The target is a DUF427 domain-containing protein from Rhodospirillales.

Target sequence: MTDESHRAEISMAGEPYVAKVAGVTVARSDRAMVLEEVYGEKSYPPVIYFPREDVAAESLQPTDHHSHCPIKGDASYFTVKADGEALENAAWTYPQPLPQAAAVKGYVAFYPDKVIVERA

Starting nanobody, numbered sequentially along the chain: EVQLLESGGGLVQPGGSLRLSCAASGRGFSLYNMAWFRQAPGKERELVSEIFWNGRTIYADSVKGRFTISRDNSKNTLYLQMNSLKPEDTAVYYCNAERLGLPEPENYWGQGTLVTVSS

All structures and outcomes here are computed rather than measured, with each effect judged by comparing predicted interfaces.

## Trial 1: E50K/E104D

The binder's Glu50, in CDR2, formed a salt bridge with target Lys42, while Glu104, in CDR3, hydrogen-bonded to target His65 and lay against Ser67. Swapping them for lysine and aspartate was predicted to be severely damaging, and the starting nanobody remained the working design.

The variant could not be placed reliably on the target. Lys50 probably turned attraction to Lys42 into repulsion, though the shorter reach of Asp104 may also have mattered.

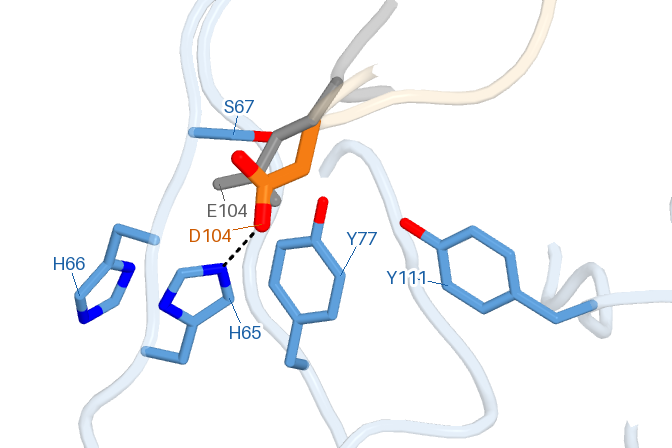
E104D beside target His65, Ser67 and Tyr77, with the old side chain gray, the new one orange and target residues blue. Throughout, dashed lines are the polar contacts of just the one model drawn; the description keeps to bonds found in a majority of the models.

## Trial 2: L31T/E106L

Leu31 in the binder's CDR1 rested on target Pro45 and Pro112, and Glu106 in CDR3 had no lasting partner. The pair was predicted to be tolerated, without a gain, and was not kept.

The smaller Thr31 only grazed the prolines, but Leu106 reached target Tyr111 and Asp113. Packing gained in one place may have offset packing lost in another.

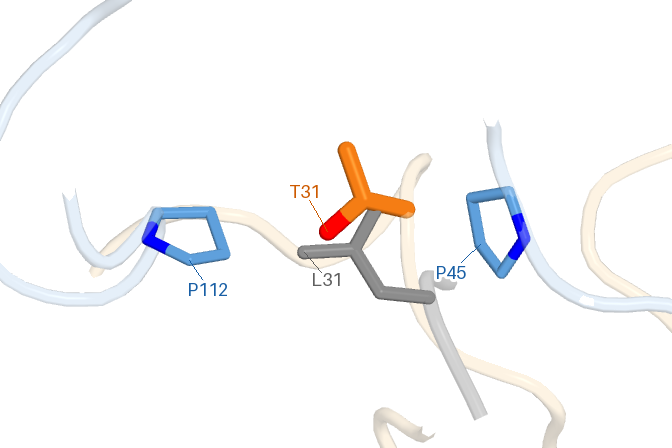
L31T near target Pro45 and Pro112.

## Trial 3: N33S/L102I

The binder's Asn33, in CDR1, hydrogen-bonded to the backbone of target Ser43 and touched Tyr44. Leu102, in CDR3, lay against target Trp92 and Tyr111. The modelled interface was about as good after both swaps, and the working design stood.

Ser33 lost its hold on the target, Ile102 retained only Tyr111, and binder Glu98 let go of target Tyr44. These losses do not explain the neutral result, but they suggest that the Asn33 hydrogen bond was dispensable here.

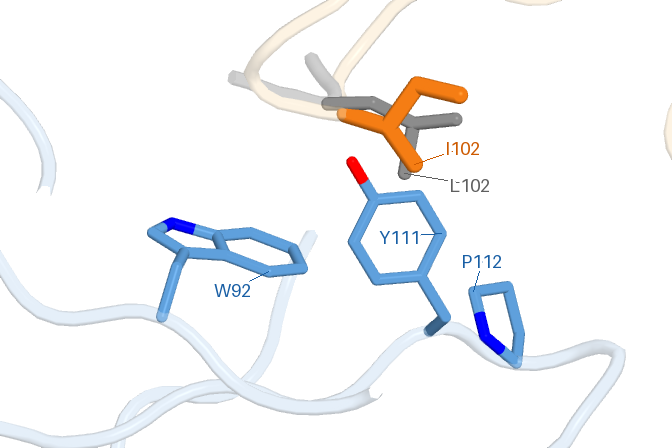
L102I with target Trp92, Tyr111 and Pro112.

## Trial 4: R56L/L102M

Arg56 in the binder's CDR2 held target Glu41 through a salt bridge and a backbone hydrogen bond, and Leu102 met target Trp92 and Tyr111. The predicted effect was neutral, so neither swap was adopted.

Leu56 made no persistent contact, while the flexible Met102 kept both aromatic partners and added target Pro112. Either the Glu41 salt bridge contributed little, as is common for exposed ion pairs, or methionine compensated.

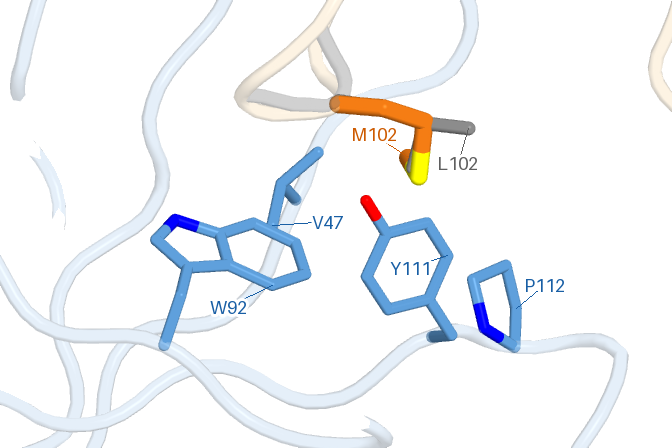
L102M among target Val47, Trp92, Tyr111 and Pro112.

## Trial 5: R56K

Here the binder's Arg56, the partner of target Glu41, was swapped alone. The variant performed on a par with the working design in silico and did not replace it.

Lys56 kept the positive charge but hardly reached Glu41. With no second swap to compensate, this was better evidence that the pairing was of minor importance.

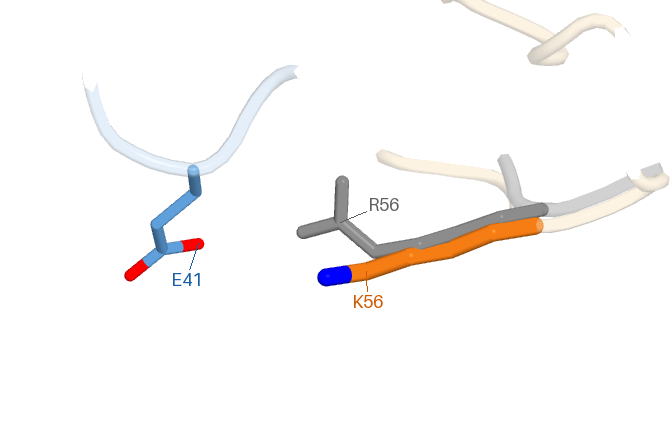
R56K next to target Glu41.

## Trial 6: N33M

Methionine replaced the binder's Asn33, which had touched target Tyr44 and bonded to the Ser43 backbone. The modelled interaction got much weaker, and the swap was discarded.

Met33 leaned on target Lys42 instead. Binder Glu50 lost its salt bridge to that lysine, and Glu98 lost its hydrogen bond to target Tyr44. Since a small serine had been tolerated here, the likely problem was a longer side chain intruding on its neighbours' polar contacts.

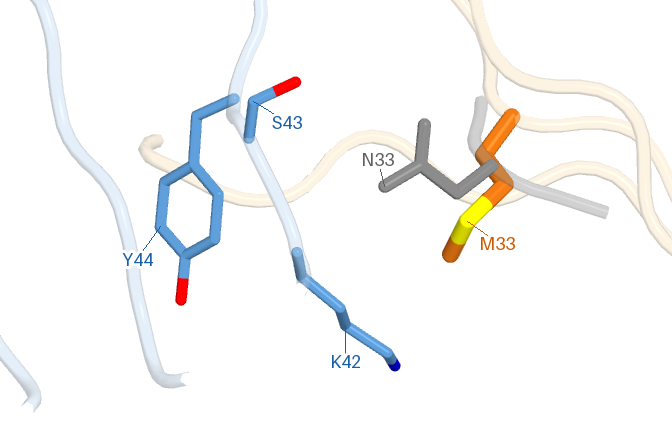
N33M by target Lys42, Ser43 and Tyr44.

## Trial 7: F52L

Phe52, in the binder's CDR2, sat against target Lys42, a loop residue. With leucine in its place the variant outperformed the starting nanobody in silico and became the working design.

Leu52 touched the same lysine, so the contacts alone do not account for the gain. A smaller aliphatic group may fit the hydrocarbon stem of Lys42 more comfortably than a rigid ring.

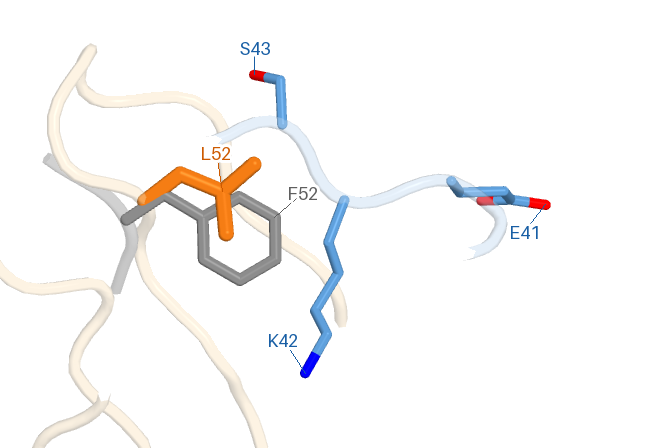
F52L alongside target Glu41, Lys42 and Ser43.

## Trial 8: L100K/P103L

In the binder's CDR3, Leu100 contacted target Glu37, Tyr39 and Tyr44, and Pro103 nestled among target Tyr77, Trp92 and Tyr111. The modelled interface deteriorated with these swaps, and both were dropped.

Lys100 kept the tyrosines but not Glu37, and Leu103 retained only Tyr77. Proline's compact ring may both fit the aromatic cluster and hold the loop in shape, although the lysine could share the blame.

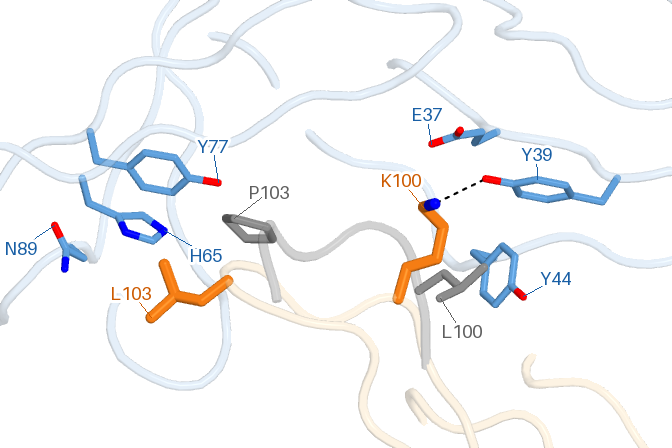
L100K/P103L near target Glu37, Tyr39, Tyr44 and Tyr77, with the old binder laid onto the new pose.

## Trial 9: N33I/G101F

The binder's Asn33 bonded to the backbone of target Ser43, while Gly101 in CDR3 used its own backbone to hydrogen-bond to target Glu37 and Lys72. The predicted effect was strongly negative, leaving the working design unchanged.

Ile33 pressed on target Lys42 and Tyr44, and Phe101 lay against target Pro45, Tyr111 and Pro112. Binder Leu102 lost Trp92 and Tyr111, and Pro103 also lost Tyr111. The ring seems to have displaced its CDR3 neighbours, and Ile33 may have added crowding near Lys42.

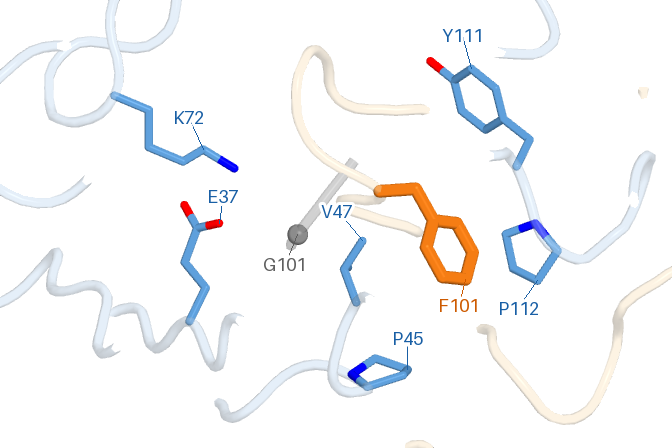
G101F amid target Glu37, Pro45, Lys72, Tyr111 and Pro112.

## Trial 10: L100R/G101N

The binder's Leu100 lay on target Glu37, Tyr39 and Tyr44, beside Gly101 and its backbone bonds to target Glu37 and Lys72. This combination was predicted to be advantageous, and both swaps entered the working design.

Asn101 fitted against target Tyr44 and Val47 and hydrogen-bonded to the Pro45 backbone. Arg100 kept the tyrosine contacts but brought positive charge close to target Lys42. A modest polar side chain at 101 plausibly filled space that glycine had left empty, though its effect was not isolated.

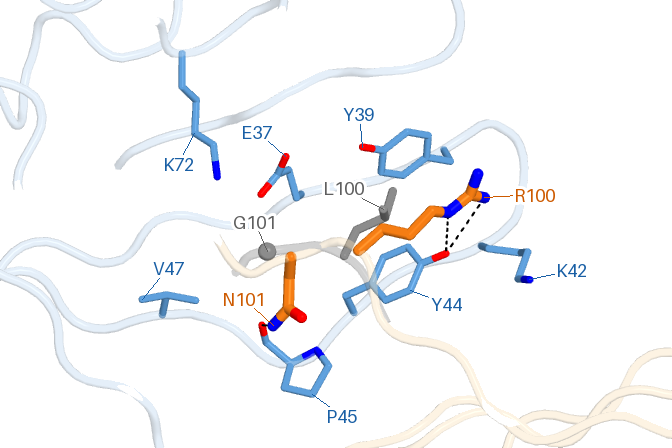
L100R/G101N with target Tyr39, Lys42, Tyr44, Pro45 and Val47.

## Trial 11: R100I/L102V

The binder's Arg100 touched target Tyr39 and Tyr44 near Lys42, and Leu102 now spanned target Trp92, Tyr111 and Pro112. The modelled interaction got stronger, so the working design took both swaps.

Ile100 settled against target His6 and Tyr44. Val102 touched only Tyr111, while binder Pro103 gained target Ala75. Removing the like charge beside Lys42 may have helped, as may a trimmer residue at 102, but the two cannot be separated.

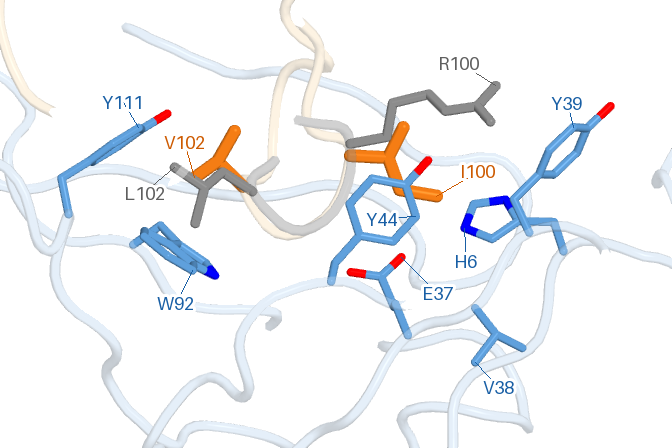
R100I/L102V near target His6, Tyr39, Tyr44, Trp92 and Tyr111.

## Trial 12: R56P/V102F

The binder's Arg56 still paired with target Glu41, and Val102 rested on target Tyr111. The variant underperformed in silico and was set aside.

Pro56 had no stable partner, whereas Phe102 spread across target Val47, Trp92, Tyr111 and Pro112. Broader contact evidently did not ensure a better prediction. Because other swaps had given up the Glu41 pairing at little cost, likelier causes were proline's constraint on the CDR2 backbone or the ring's bulk.

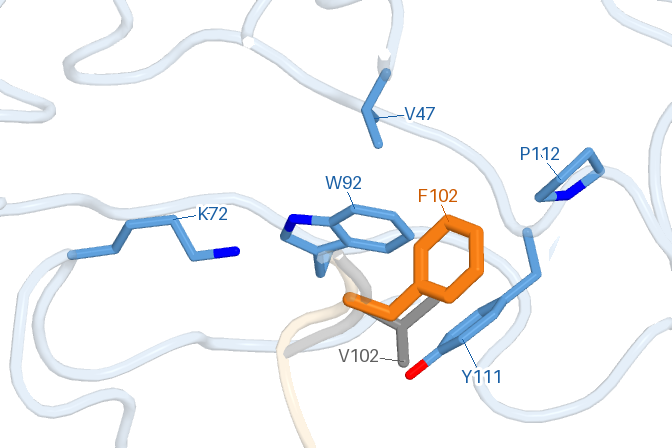
V102F among target Val47, Trp92, Tyr111 and Pro112.

## Trial 13: W53P/I100L

Trp53, in the binder's CDR2, covered target Ser43, Tyr44 and Pro45, and Ile100 met target His6 and Tyr44. The modelled interface deteriorated sharply, and neither swap was retained.

Pro53 reached only Pro45, while Leu100 traded His6 for Tyr39. Leucine had served at 100 in earlier working designs, so the loss of the broad tryptophan ring, or proline's effect on the loop, was the more probable cause.

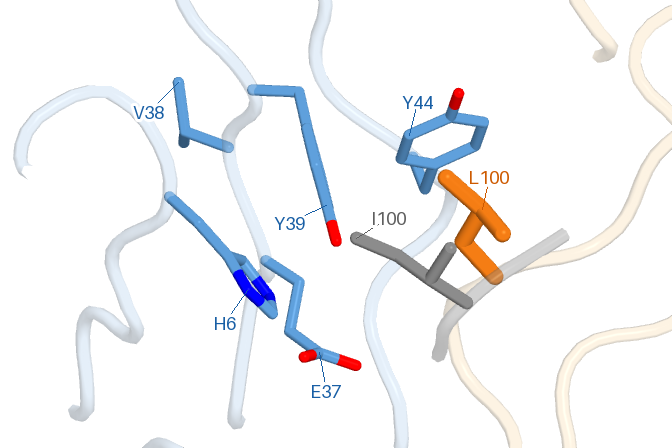
I100L beside target His6, Tyr39 and Tyr44.

## Trial 14: L52F/R99Y

The binder's Leu52 lay along target Lys42, and Arg99 in CDR3 now formed a salt bridge with target Asp113. These swaps were predicted to be highly damaging and went no further.

Phe52 still touched Lys42. Tyr99 contacted target Tyr111 and hydrogen-bonded to Asp113, but could not supply a charge. Restoring phenylalanine undid an earlier gain, and losing the salt bridge probably added to the cost.

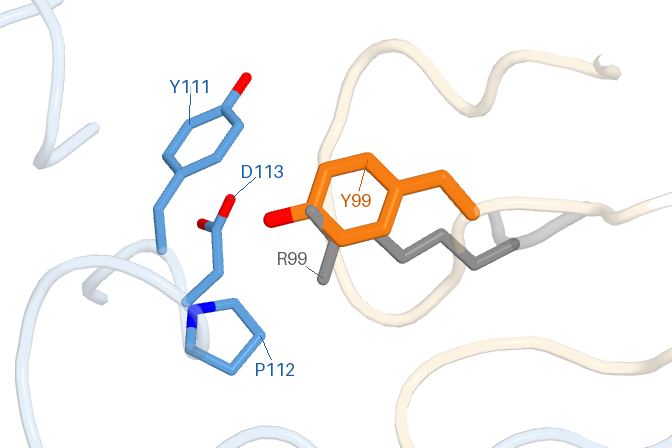
R99Y near target Tyr111, Pro112 and Asp113, with the old binder laid onto the new pose.

## Trial 15: W53N/P103R

The binder's Trp53 lay over target Ser43 through Pro45, and Pro103 sat among target Ala75, Tyr77, Trp92 and Tyr111. The variant fell far short of the working design in silico and was rejected.

No dependable binding arrangement was predicted, so new contacts could not be assigned. Two rings suited to nonpolar packing had given way to polar side chains, and either loss might have been enough.

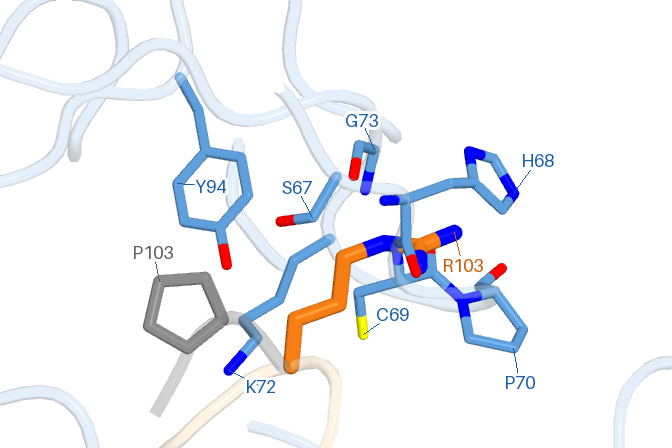
P103R near target Ser67, His68, Cys69, Lys72 and Tyr94, with the variant laid onto the earlier design's pose.

## Trial 16: L31F/W53L

The binder's Leu31 now touched target Pro112 and Asp113, while Trp53 covered target Ser43, Tyr44 and Pro45. A much weaker modelled interaction followed, and the working design was kept.

Phe31 had the same partners as leucine, but Leu53 held only Pro45, and binder Asn33 lost its bond to the target's Ser43 backbone. Hydrophobicity alone at 53 appeared insufficient to cover this loop, although Phe31 was never tested separately.

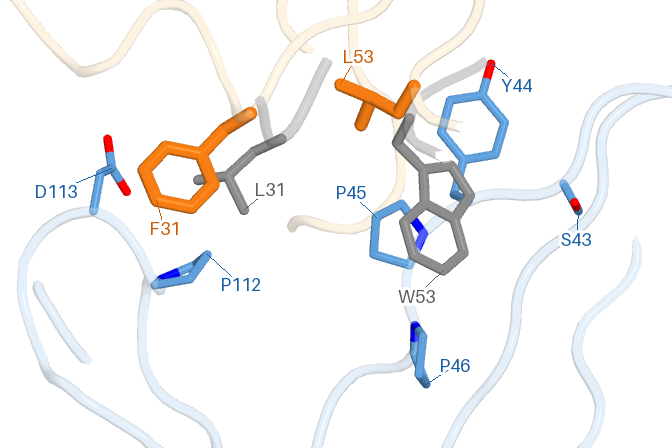
L31F/W53L with target Ser43, Tyr44, Pro45, Pro112 and Asp113.

## Trial 17: N33R/N101A

Both binder asparagines touched target Tyr44 and bonded to the target's backbone, Asn33 at Ser43 and Asn101 at Pro45. The predicted effect of replacing them was markedly negative, so both stayed.

Arg33 and Ala101 only brushed the target, and binder Glu98 lost its salt bridge with target Lys42. A long cationic side chain at 33 may have disturbed that pairing, while alanine offered no side-chain hydrogen bond.

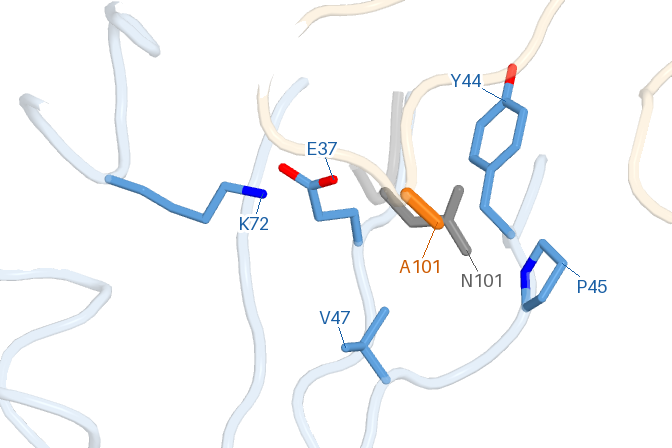
N101A near target Glu37, Tyr44, Pro45 and Val47.

## Trial 18: W53Y

Tyrosine replaced the binder's Trp53 over target Ser43, Tyr44 and Pro45. The swap was predicted to be tolerated but brought no advantage, and tryptophan remained.

Tyr53 preserved the same contacts. Set beside the variants carrying proline, asparagine or leucine, this suggested that the position needs a flat aromatic face, which either residue can provide.

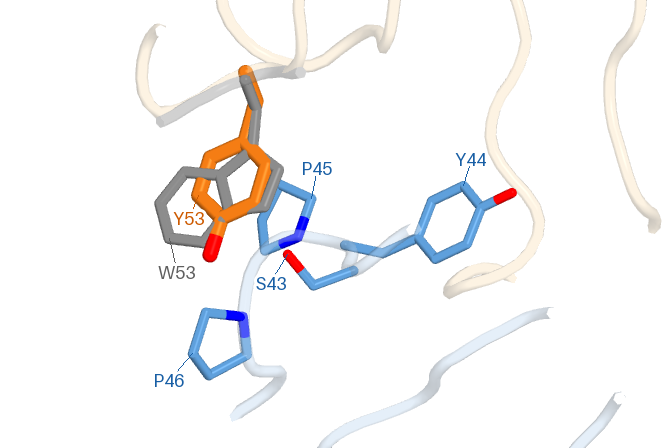
W53Y against target Ser43, Tyr44, Pro45 and Pro46.

## Trial 19: R99S/V102Y

The binder's Arg99 paired with target Asp113, and Val102 touched target Tyr111. The modelled interface deteriorated greatly, and the swaps were not adopted.

Ser99 merely skimmed target Tyr44, while Tyr102 extended over target Trp92, Tyr111 and Pro112. Binder Arg27 also lost its hydrogen bond to the Asp113 backbone. Loss of the hold on Asp113 and aromatic bulk at 102 were both plausible causes, and each had appeared in an earlier setback.

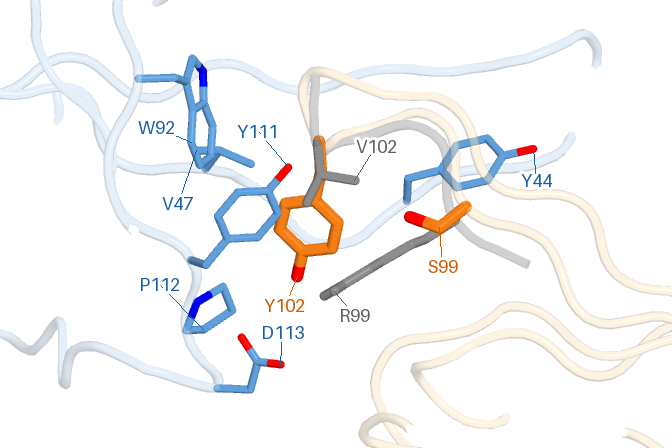
R99S/V102Y near target Tyr44, Trp92, Tyr111, Pro112 and Asp113.

## What the predictions favor

The best design came from trial 11 and differed from the start by F52L/L100I/G101N/L102V. It far outperformed the starting nanobody in silico, and its interface was predicted with confidence.

Final sequence: EVQLLESGGGLVQPGGSLRLSCAASGRGFSLYNMAWFRQAPGKERELVSEILWNGRTIYADSVKGRFTISRDNSKNTLYLQMNSLKPEDTAVYYCNAERINVPEPENYWGQGTLVTVSS

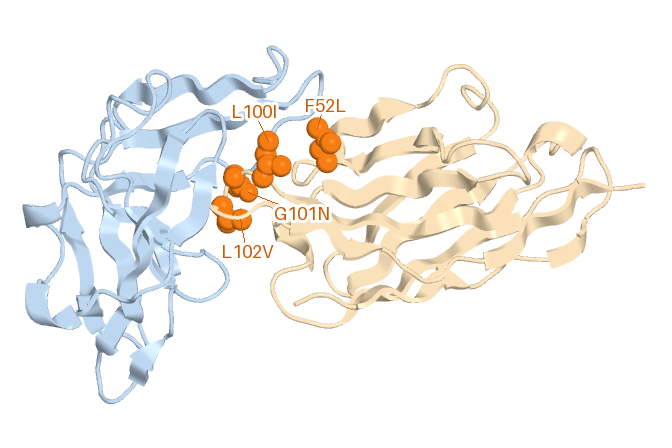
The whole final complex, with the target pale blue, the binder pale orange and side chains that differ from the start as orange spheres.

Along the target loop from Lys42 to Pro45, the predictions favor acidic partners for Lys42 at binder positions 50 and 98, leucine over phenylalanine at 52, and tryptophan or tyrosine at 53. Position 33 suits a small polar residue such as asparagine or serine. In CDR3, they favor isoleucine at 100 against target His6 and Tyr44, and asparagine at 101 to bond with the Pro45 backbone.

On the target's patch of Tyr77, Trp92 and Tyr111, they favor proline at binder position 103 and an aliphatic residue such as valine at 102, with Arg99 nearby to pair with target Asp113. The link from binder Arg56 to target Glu41 appears optional.

The changes to avoid are charge reversal at 50, larger side chains at 33, non-aromatic residues at 53, aromatic rings at 101 or 102, proline at 56, and removal of Arg99 or Pro103. Apart from N33M, these warnings rest on paired swaps, so the share due to each residue remains uncertain.